Target, a cyanobacterial (Cyanophyceae) isopropylmalate/homocitrate/citramalate synthase, possibly a single domain of it: MPEQQKEEFFYPTAHYRGEFTPENLAFNANLQEFAQRVSLLCGLETSGKIPPGEAYNQIKALWHELKESKKNLLDRIDTEDS

Starting binder, a nanobody (VHH) of 124 residues: QVQLVESGGGLVQAGGSLRLSCAASGRTLVTYSMGWFRQAPGKEREFVAAINFNGRNTYYADSVKGRFTISRDNAKNTVYLQMNSLKPEDTAVYYCAAGKRLGGLRLESDYDYWGQGTQVTVSS

Predicted starting complex, target first:
Amino acid sequence: MPEQQKEEFFYPTAHYRGEFTPENLAFNANLQEFAQRVSLLCGLETSGKIPPGEAYNQIKALWHELKESKKNLLDRIDTEDS
Amino acid sequence: QVQLVESGGGLVQAGGSLRLSCAASGRTLVTYSMGWFRQAPGKEREFVAAINFNGRNTYYADSVKGRFTISRDNAKNTVYLQMNSLKPEDTAVYYCAAGKRLGGLRLESDYDYWGQGTQVTVSS
């Protein structure tokens, strides 16, 4: 896992036994980051620190980044096999 | 329109310390992850350190672990690189970078905006 899952899972869910692969853990972390960044962008727009168009465009770019994260981690194609 | 401005570079003796700053202007980058790269003359630019947008995840090149510390102050829209126990091999132009990439922070392609660089020279 490239993010180095050395950080402890600070709040592990009891009995949740989904597939804890490095790729799934990394994607879950990226999904949590995506949500946090969207929330921050909303707050910046509400407080007038960025205009609505900028908030929209940054959220659109974040969605693109989440799609790339999914492609790289969940749809993983091992390029080293080639 | 987006400008990253590095400061704090200069000449320092081996064993010394410097603190680099990178301030964003023109647009807030508080929701971005930030990184530091460096390039010595005749060499490719290499990763030094990165910090996630919320400050919870930091990453370092092996050559600087334990000596360099990256941090950020979102209120000032600024990222810092504290450089301790400096060695002549740390001599380089240091670049600040900002990016929206989720997860990956070690590659140049993970970053969308780059500063002009600040020279750090470590003399023996």

The site on the target is mostly helical. It combines nonpolar residues (F34, L40, L41, L44, A61, L62, L66) with polar and charged ones (N30, E33, Q36, R37, E54, Q58, E65, S69, N72), and a loop adds K49 and I50. Numbering is sequential along each chain and follows no antibody scheme. All structures and outcomes here are model predictions, not experimental results. Each mutant is made from the best design so far, the incumbent, and compared with it.

## Mutant 1: T31I and R56M

The binder receives T31I in CDR1 and R56M in CDR2. The starting design cannot be placed reliably on the target, so the old residues have no assignable contacts. Given these edits, predicted binding rises, and both are kept.

I31 makes a backbone hydrogen bond to target R37 and rests against L41, Q58 and L62, while M56 has no lasting contact. A nonpolar side chain meeting target leucines is a plausible cause, although neither edit is tested alone.

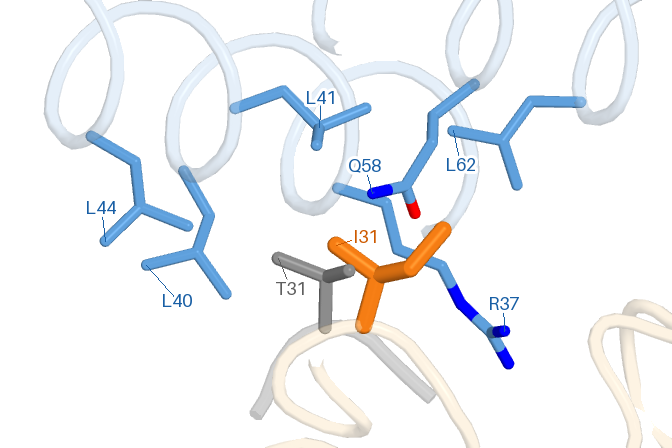
T31I is shown with the old side chain in gray, the new one in orange, and target R37, L40, L41, L44, Q58 and L62 in blue. Here and below, any dashes link polar atoms that lie close in one sampled model; a bond that most other predictions lack is treated as absent in the text.

## Mutant 2: N57R

N57R replaces a CDR2 residue that has no stable contact with the target. The variant is predicted to be about as able to bind as the incumbent, and it is not kept. R57 also finds no steady partner, which probably explains why the added charge matters little here.

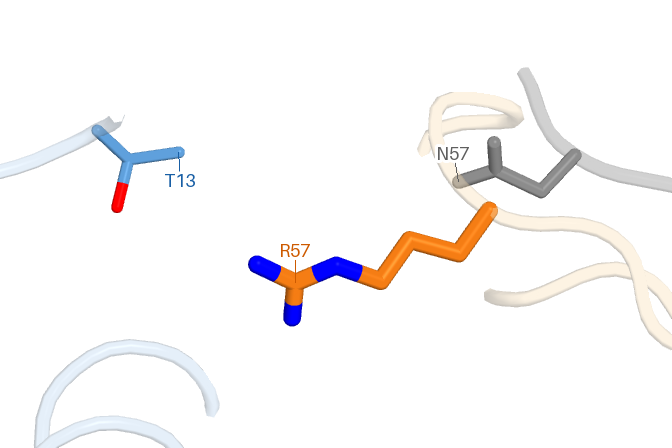
N57R is shown with target T13.

## Mutant 3: G99D

G99D adds an acidic side chain in CDR3, where the glycine only grazes target R37. The computed affinity trails that of the incumbent, so G99 stays. The mutant has no reliable pose. Aspartate can pair with arginine, but this position may lack the room or need the backbone freedom of glycine.

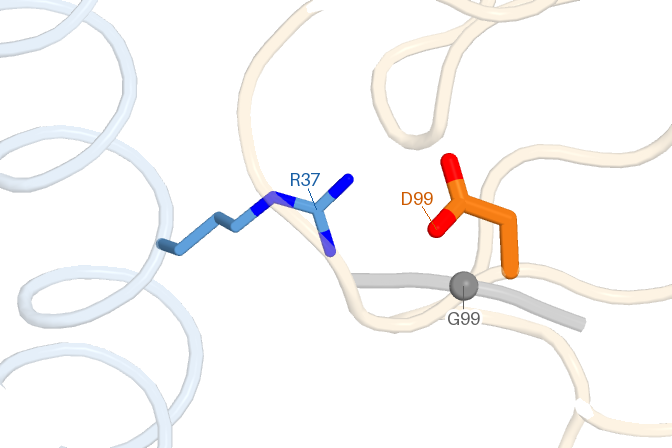
G99D is shown with target R37.

## Mutant 4: G103L

G103L alters a CDR3 glycine that makes a backbone hydrogen bond to target E33. Modelling suggests poorer binding, and the edit is dropped. No dependable complex emerges, possibly because leucine crowds a stretch of backbone that must lie close to the target.

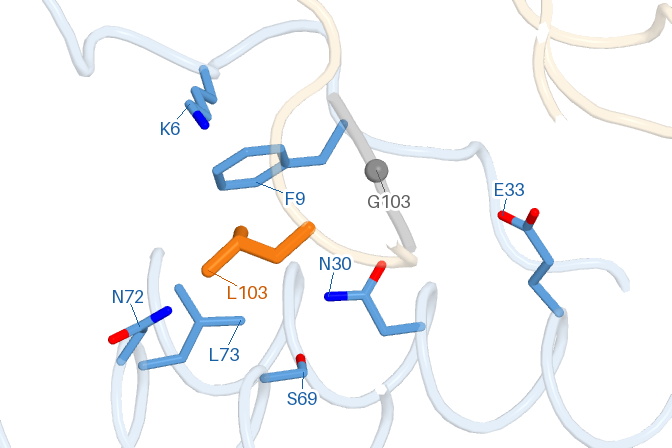
G103L is shown with target residues including N30, E33, S69 and N72.

## Mutant 5: S33M

S33M lengthens a CDR1 side chain that brushes target R37. After the edit, the binder is expected to bind much as before, and the incumbent stands. M33 has no persistent contact. Binder D112 no longer lies near the like-charged target E65, but this brings no evident benefit.

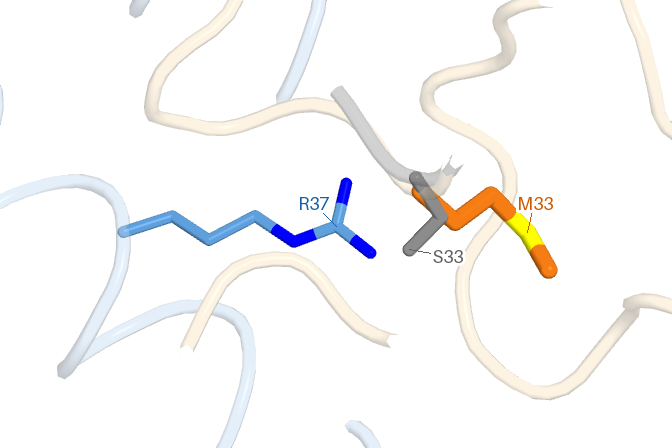
S33M is shown with target R37.

## Mutant 6: S33A

S33A removes the hydroxyl from the same serine, at the edge of target R37. Predicted binding stays level, and S33 is retained. Like methionine, alanine does not engage the target, which suggests that this position contributes little at this stage.

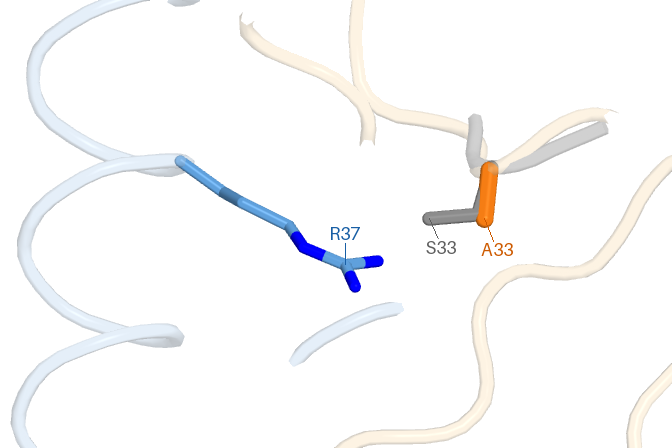
S33A is shown with target R37.

## Mutant 7: T28Y

T28Y places an aromatic ring in CDR1, where threonine has only glancing contact with target I50, E54 and Q58. The variant is predicted to be better able to bind, and it becomes the incumbent.

Y28 lies against target L44, K49 and I50. Its ring probably covers nonpolar surface that threonine cannot reach, including the hydrocarbon stem of the lysine. Elsewhere, binder G103 gains a backbone hydrogen bond to target N30, while binder I31 loses its packing against Q58 and L62.

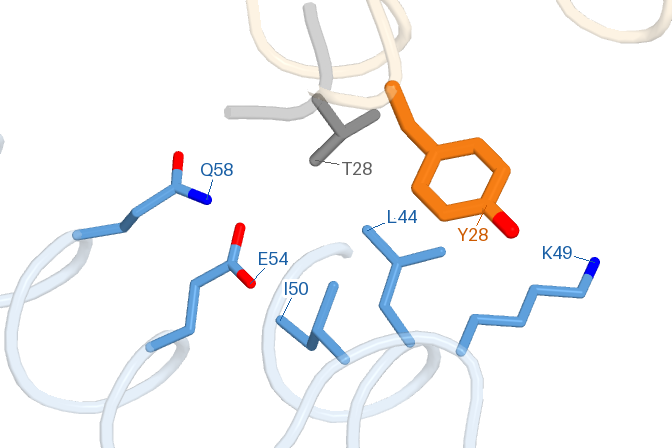
T28Y is shown with target L44, K49, I50, E54 and Q58.

## Mutant 8: R27K and V30Y

Both edits fall in CDR1, where R27 forms a salt bridge with target E54 and leans on Q58, and V30 sits against target L40. The modelled affinity falls short of the incumbent's, and neither edit is kept.

The mutant cannot be placed with confidence. Lysine keeps the charge but may not match the reach of arginine, and tyrosine may be too large beside L40. Either could be responsible.

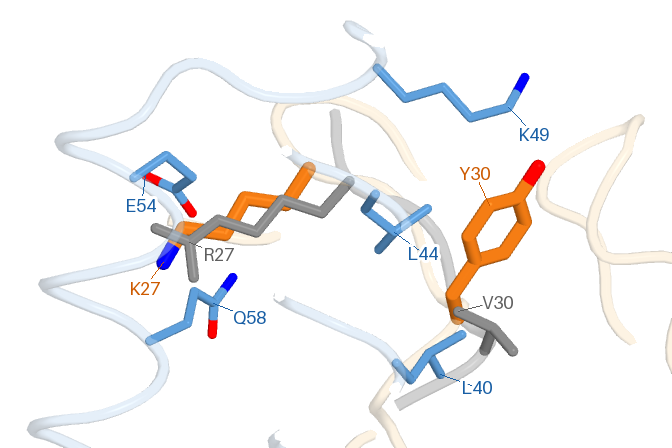
V30Y and R27K are shown with target L40, L44, K49, E54 and Q58.

## Mutant 9: Y28R and I31Y

Y28R removes the ring that lies against target L44, K49 and I50. I31Y enlarges a residue that touches target L41 and has a backbone hydrogen bond to R37. The computation suggests far poorer binding, and the incumbent remains.

No credible pose is found. Arginine would bring positive charge near target K49, and tyrosine may overfill the space beside L41, but the effects cannot be separated.

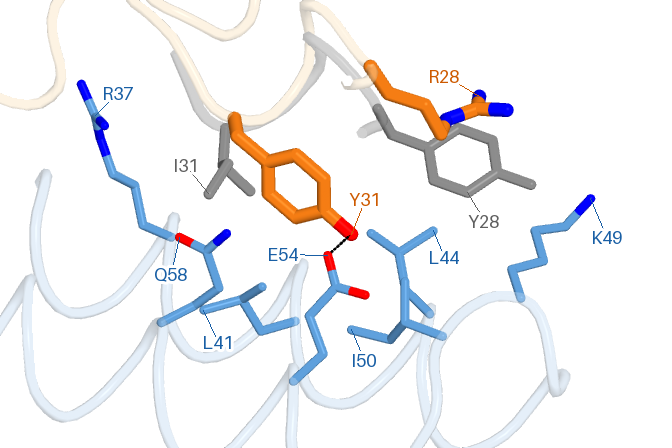
I31Y and Y28R are shown with target residues including R37, L41, L44, K49 and I50.

## Mutant 10: N57R and K100L

N57R returns, now with K100L in CDR3. N57 still has no stable partner, while K100 makes a backbone hydrogen bond to target R37 and touches A61. After these edits, the binder is expected to bind tighter, and both are carried forward.

L100 keeps the backbone bond and packs against target L62, and R57 now forms a salt bridge with target E33. Binder I31 gains packing against R37 and Q58, while binder L102 loses its packing against F34. Since N57R alone was neutral in an earlier design, the nonpolar pairing of L100 with L62 is the likelier cause, though the edits may act together.

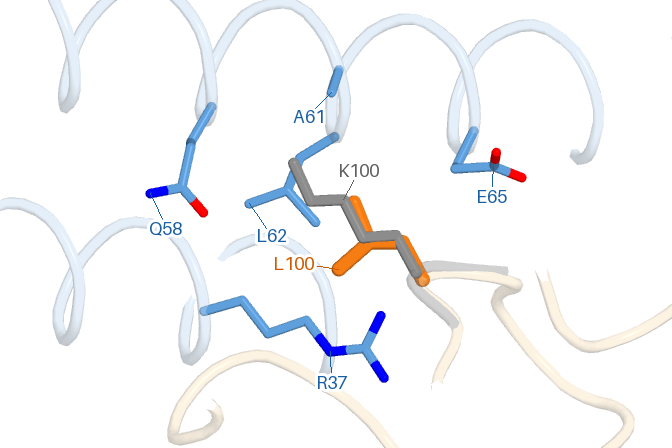
K100L is shown with target R37, Q58, A61, L62 and E65.

## Mutant 11: I31L and F53K

I31L reshapes the side chain now nestled among target R37, L40, L41 and Q58. F53K replaces a CDR2 ring that spans target E33, Q36, R37 and L40. Predicted binding drops sharply, and the pair is discarded.

The mutant has no trustworthy pose. Trading an aromatic surface for a positive charge beside R37 is a plausible cause, and the different branching of leucine may also fit less well.

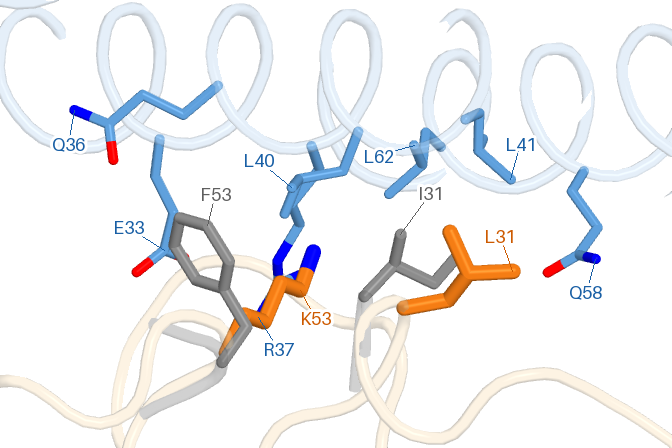
F53K and I31L are laid onto the incumbent's pose, with target residues including E33, Q36, R37, L40 and L41.

## Mutant 12: I31Q and L102R

I31Q puts a polar group at the contact with target L40 and L41. L102R changes a CDR3 residue that rests on target N30, E33, E65 and L66. The variant is predicted to be far less able to bind, and it is set aside.

With no reliable complex, the cause is uncertain. Glutamine may be poorly suited to burial against leucines, and arginine may be too long for its position despite the nearby glutamates.

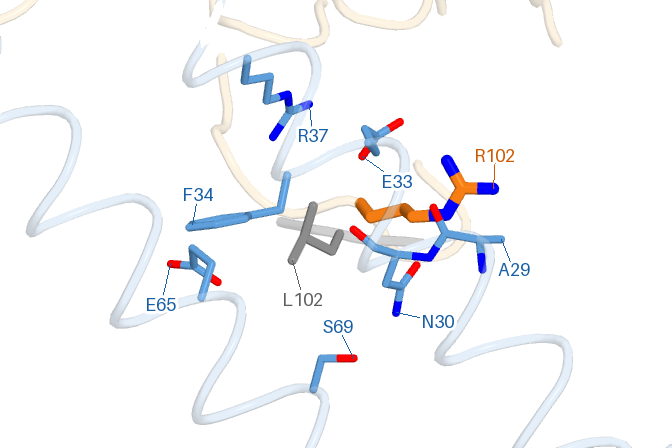
L102R is laid onto the incumbent's pose, with target residues including N30, E33, F34, R37 and E65.

## Mutant 13: F53W

F53W enlarges the ring that covers target E33, Q36, R37 and L40. Its predicted affinity trails that of the incumbent, so F53 stays.

W53 touches the same residues and adds a hydrogen bond to E33. However, the incumbent's hydrogen bonds from binder S33 to target R37 and from binder N54 to target Q36 disappear. The larger ring seems to cost its neighbours more than it gains.

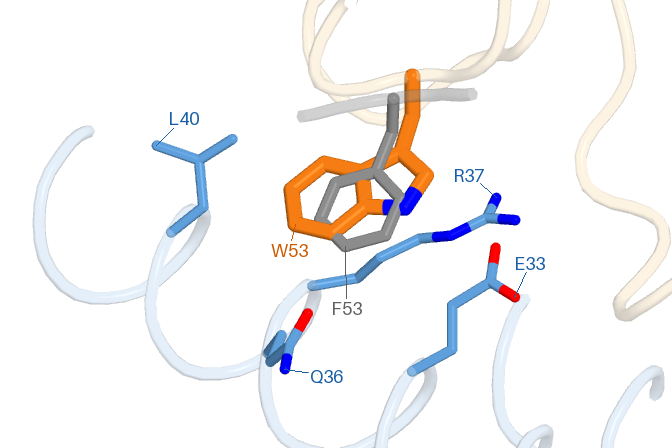
F53W is shown with target E33, Q36, R37 and L40.

## Mutant 14: I31W and F53Q

I31W adds bulk and F53Q removes a ring, at binder positions that both pack against target R37 and L40. Modelling points to much poorer binding, and neither edit is retained. The mutant has no well-defined placement. Tryptophan may crowd the helices, while glutamine would offer L40 less nonpolar surface.

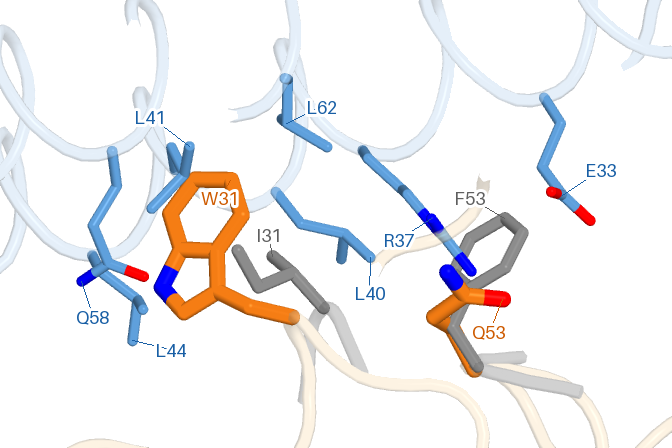
I31W and F53Q are laid onto the incumbent's pose, with target residues including E33, R37, L40, L41 and Q58.

## Mutant 15: L102Q

L102Q puts a neutral amide where leucine contacts target N30, E33, E65 and L66. After the edit, the binder is predicted to bind tighter, and this mutant becomes the incumbent.

Q102 lies against target N30 and forms a hydrogen bond to its backbone, giving up the leucine's other contacts. In this largely polar part of the site, a well-placed hydrogen bond appears to be worth more than broader packing.

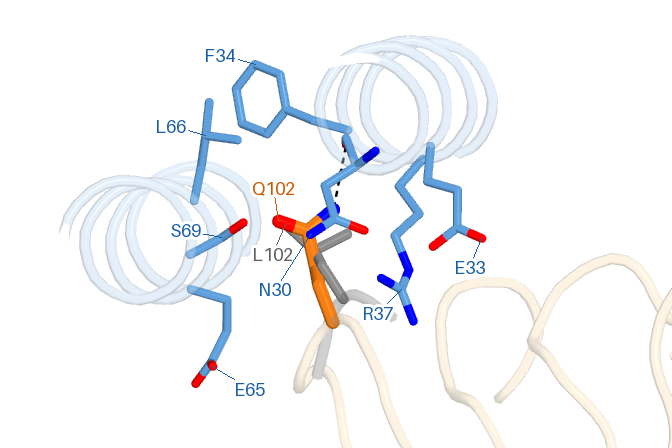
L102Q is shown with target residues including N30, E33, E65 and L66.

## Mutant 16: R27F and R101K

R27F removes the arginine that pairs with target E54 and leans on Q58. R101K changes a CDR3 residue that only skims target E65 and N72. Predicted binding stays about level, and the incumbent is unchanged.

F27 has no steady contact, and K101 lightly touches target R37 and E65. Binder I31 loses its packing against Q58, while binder D112 is no longer close to E65. Either the salt bridge contributes little or reduced repulsion offsets its loss.

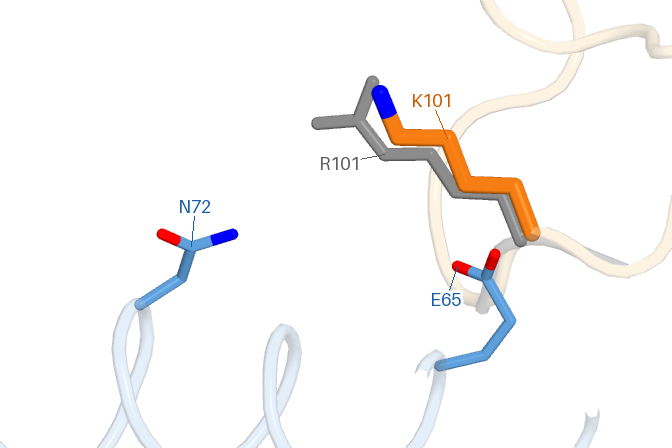
R101K is shown with target E65 and N72.

## The final design

The best design is mutant 15, which carries T28Y, T31I, R56M, N57R, K100L and L102Q: QVQLVESGGGLVQAGGSLRLSCAASGRYLVIYSMGWFRQAPGKEREFVAAINFNGMRTYYADSVKGRFTISRDNAKNTVYLQMNSLKPEDTAVYYCAAGLRQGGLRLESDYDYWGQGTQVTVSS

It is predicted to bind far better than the starting design, and its interface is modelled with moderate confidence.

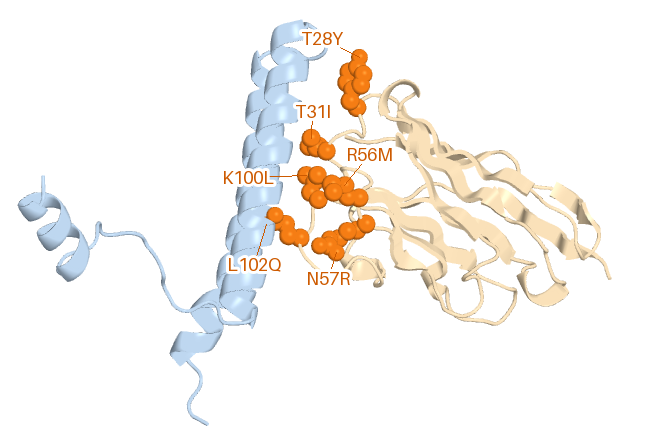
The final complex is shown with the target in pale blue, the binder in pale orange, and the side chains that differ from the start as orange spheres.

## What this target wants from a binder

The predictions favor nonpolar side chains of fitting size around target R37 and the neighbouring leucines. Binder I31 and L100 make backbone hydrogen bonds to R37 and pack against L62, with I31 also covering L40 and L41. Binder V30 and F53 add to the packing on L40, and an aromatic residue at binder position 28 extends it to target L44, K49 and I50.

At the polar part of the site, they favor neutral hydrogen-bonding groups, most clearly binder Q102 against target N30. Binder S33 and N54 bond to target R37 and Q36, although S33 was replaceable in an earlier design. Salt bridges have weaker support: the one from binder R27 is lost in a mutant with no net predicted cost, and the one from R57 is absent from the final contacts.

The predictions disfavor aspartate at binder G99, leucine at G103 and tryptophan at F53. Every mutant that replaces I31 fares far worse, but each also puts a charged or polar residue at position 28, 53 or 102. Those combinations, along with the pairing of R27K and V30Y, are disfavored without any single edit being shown to cause the loss.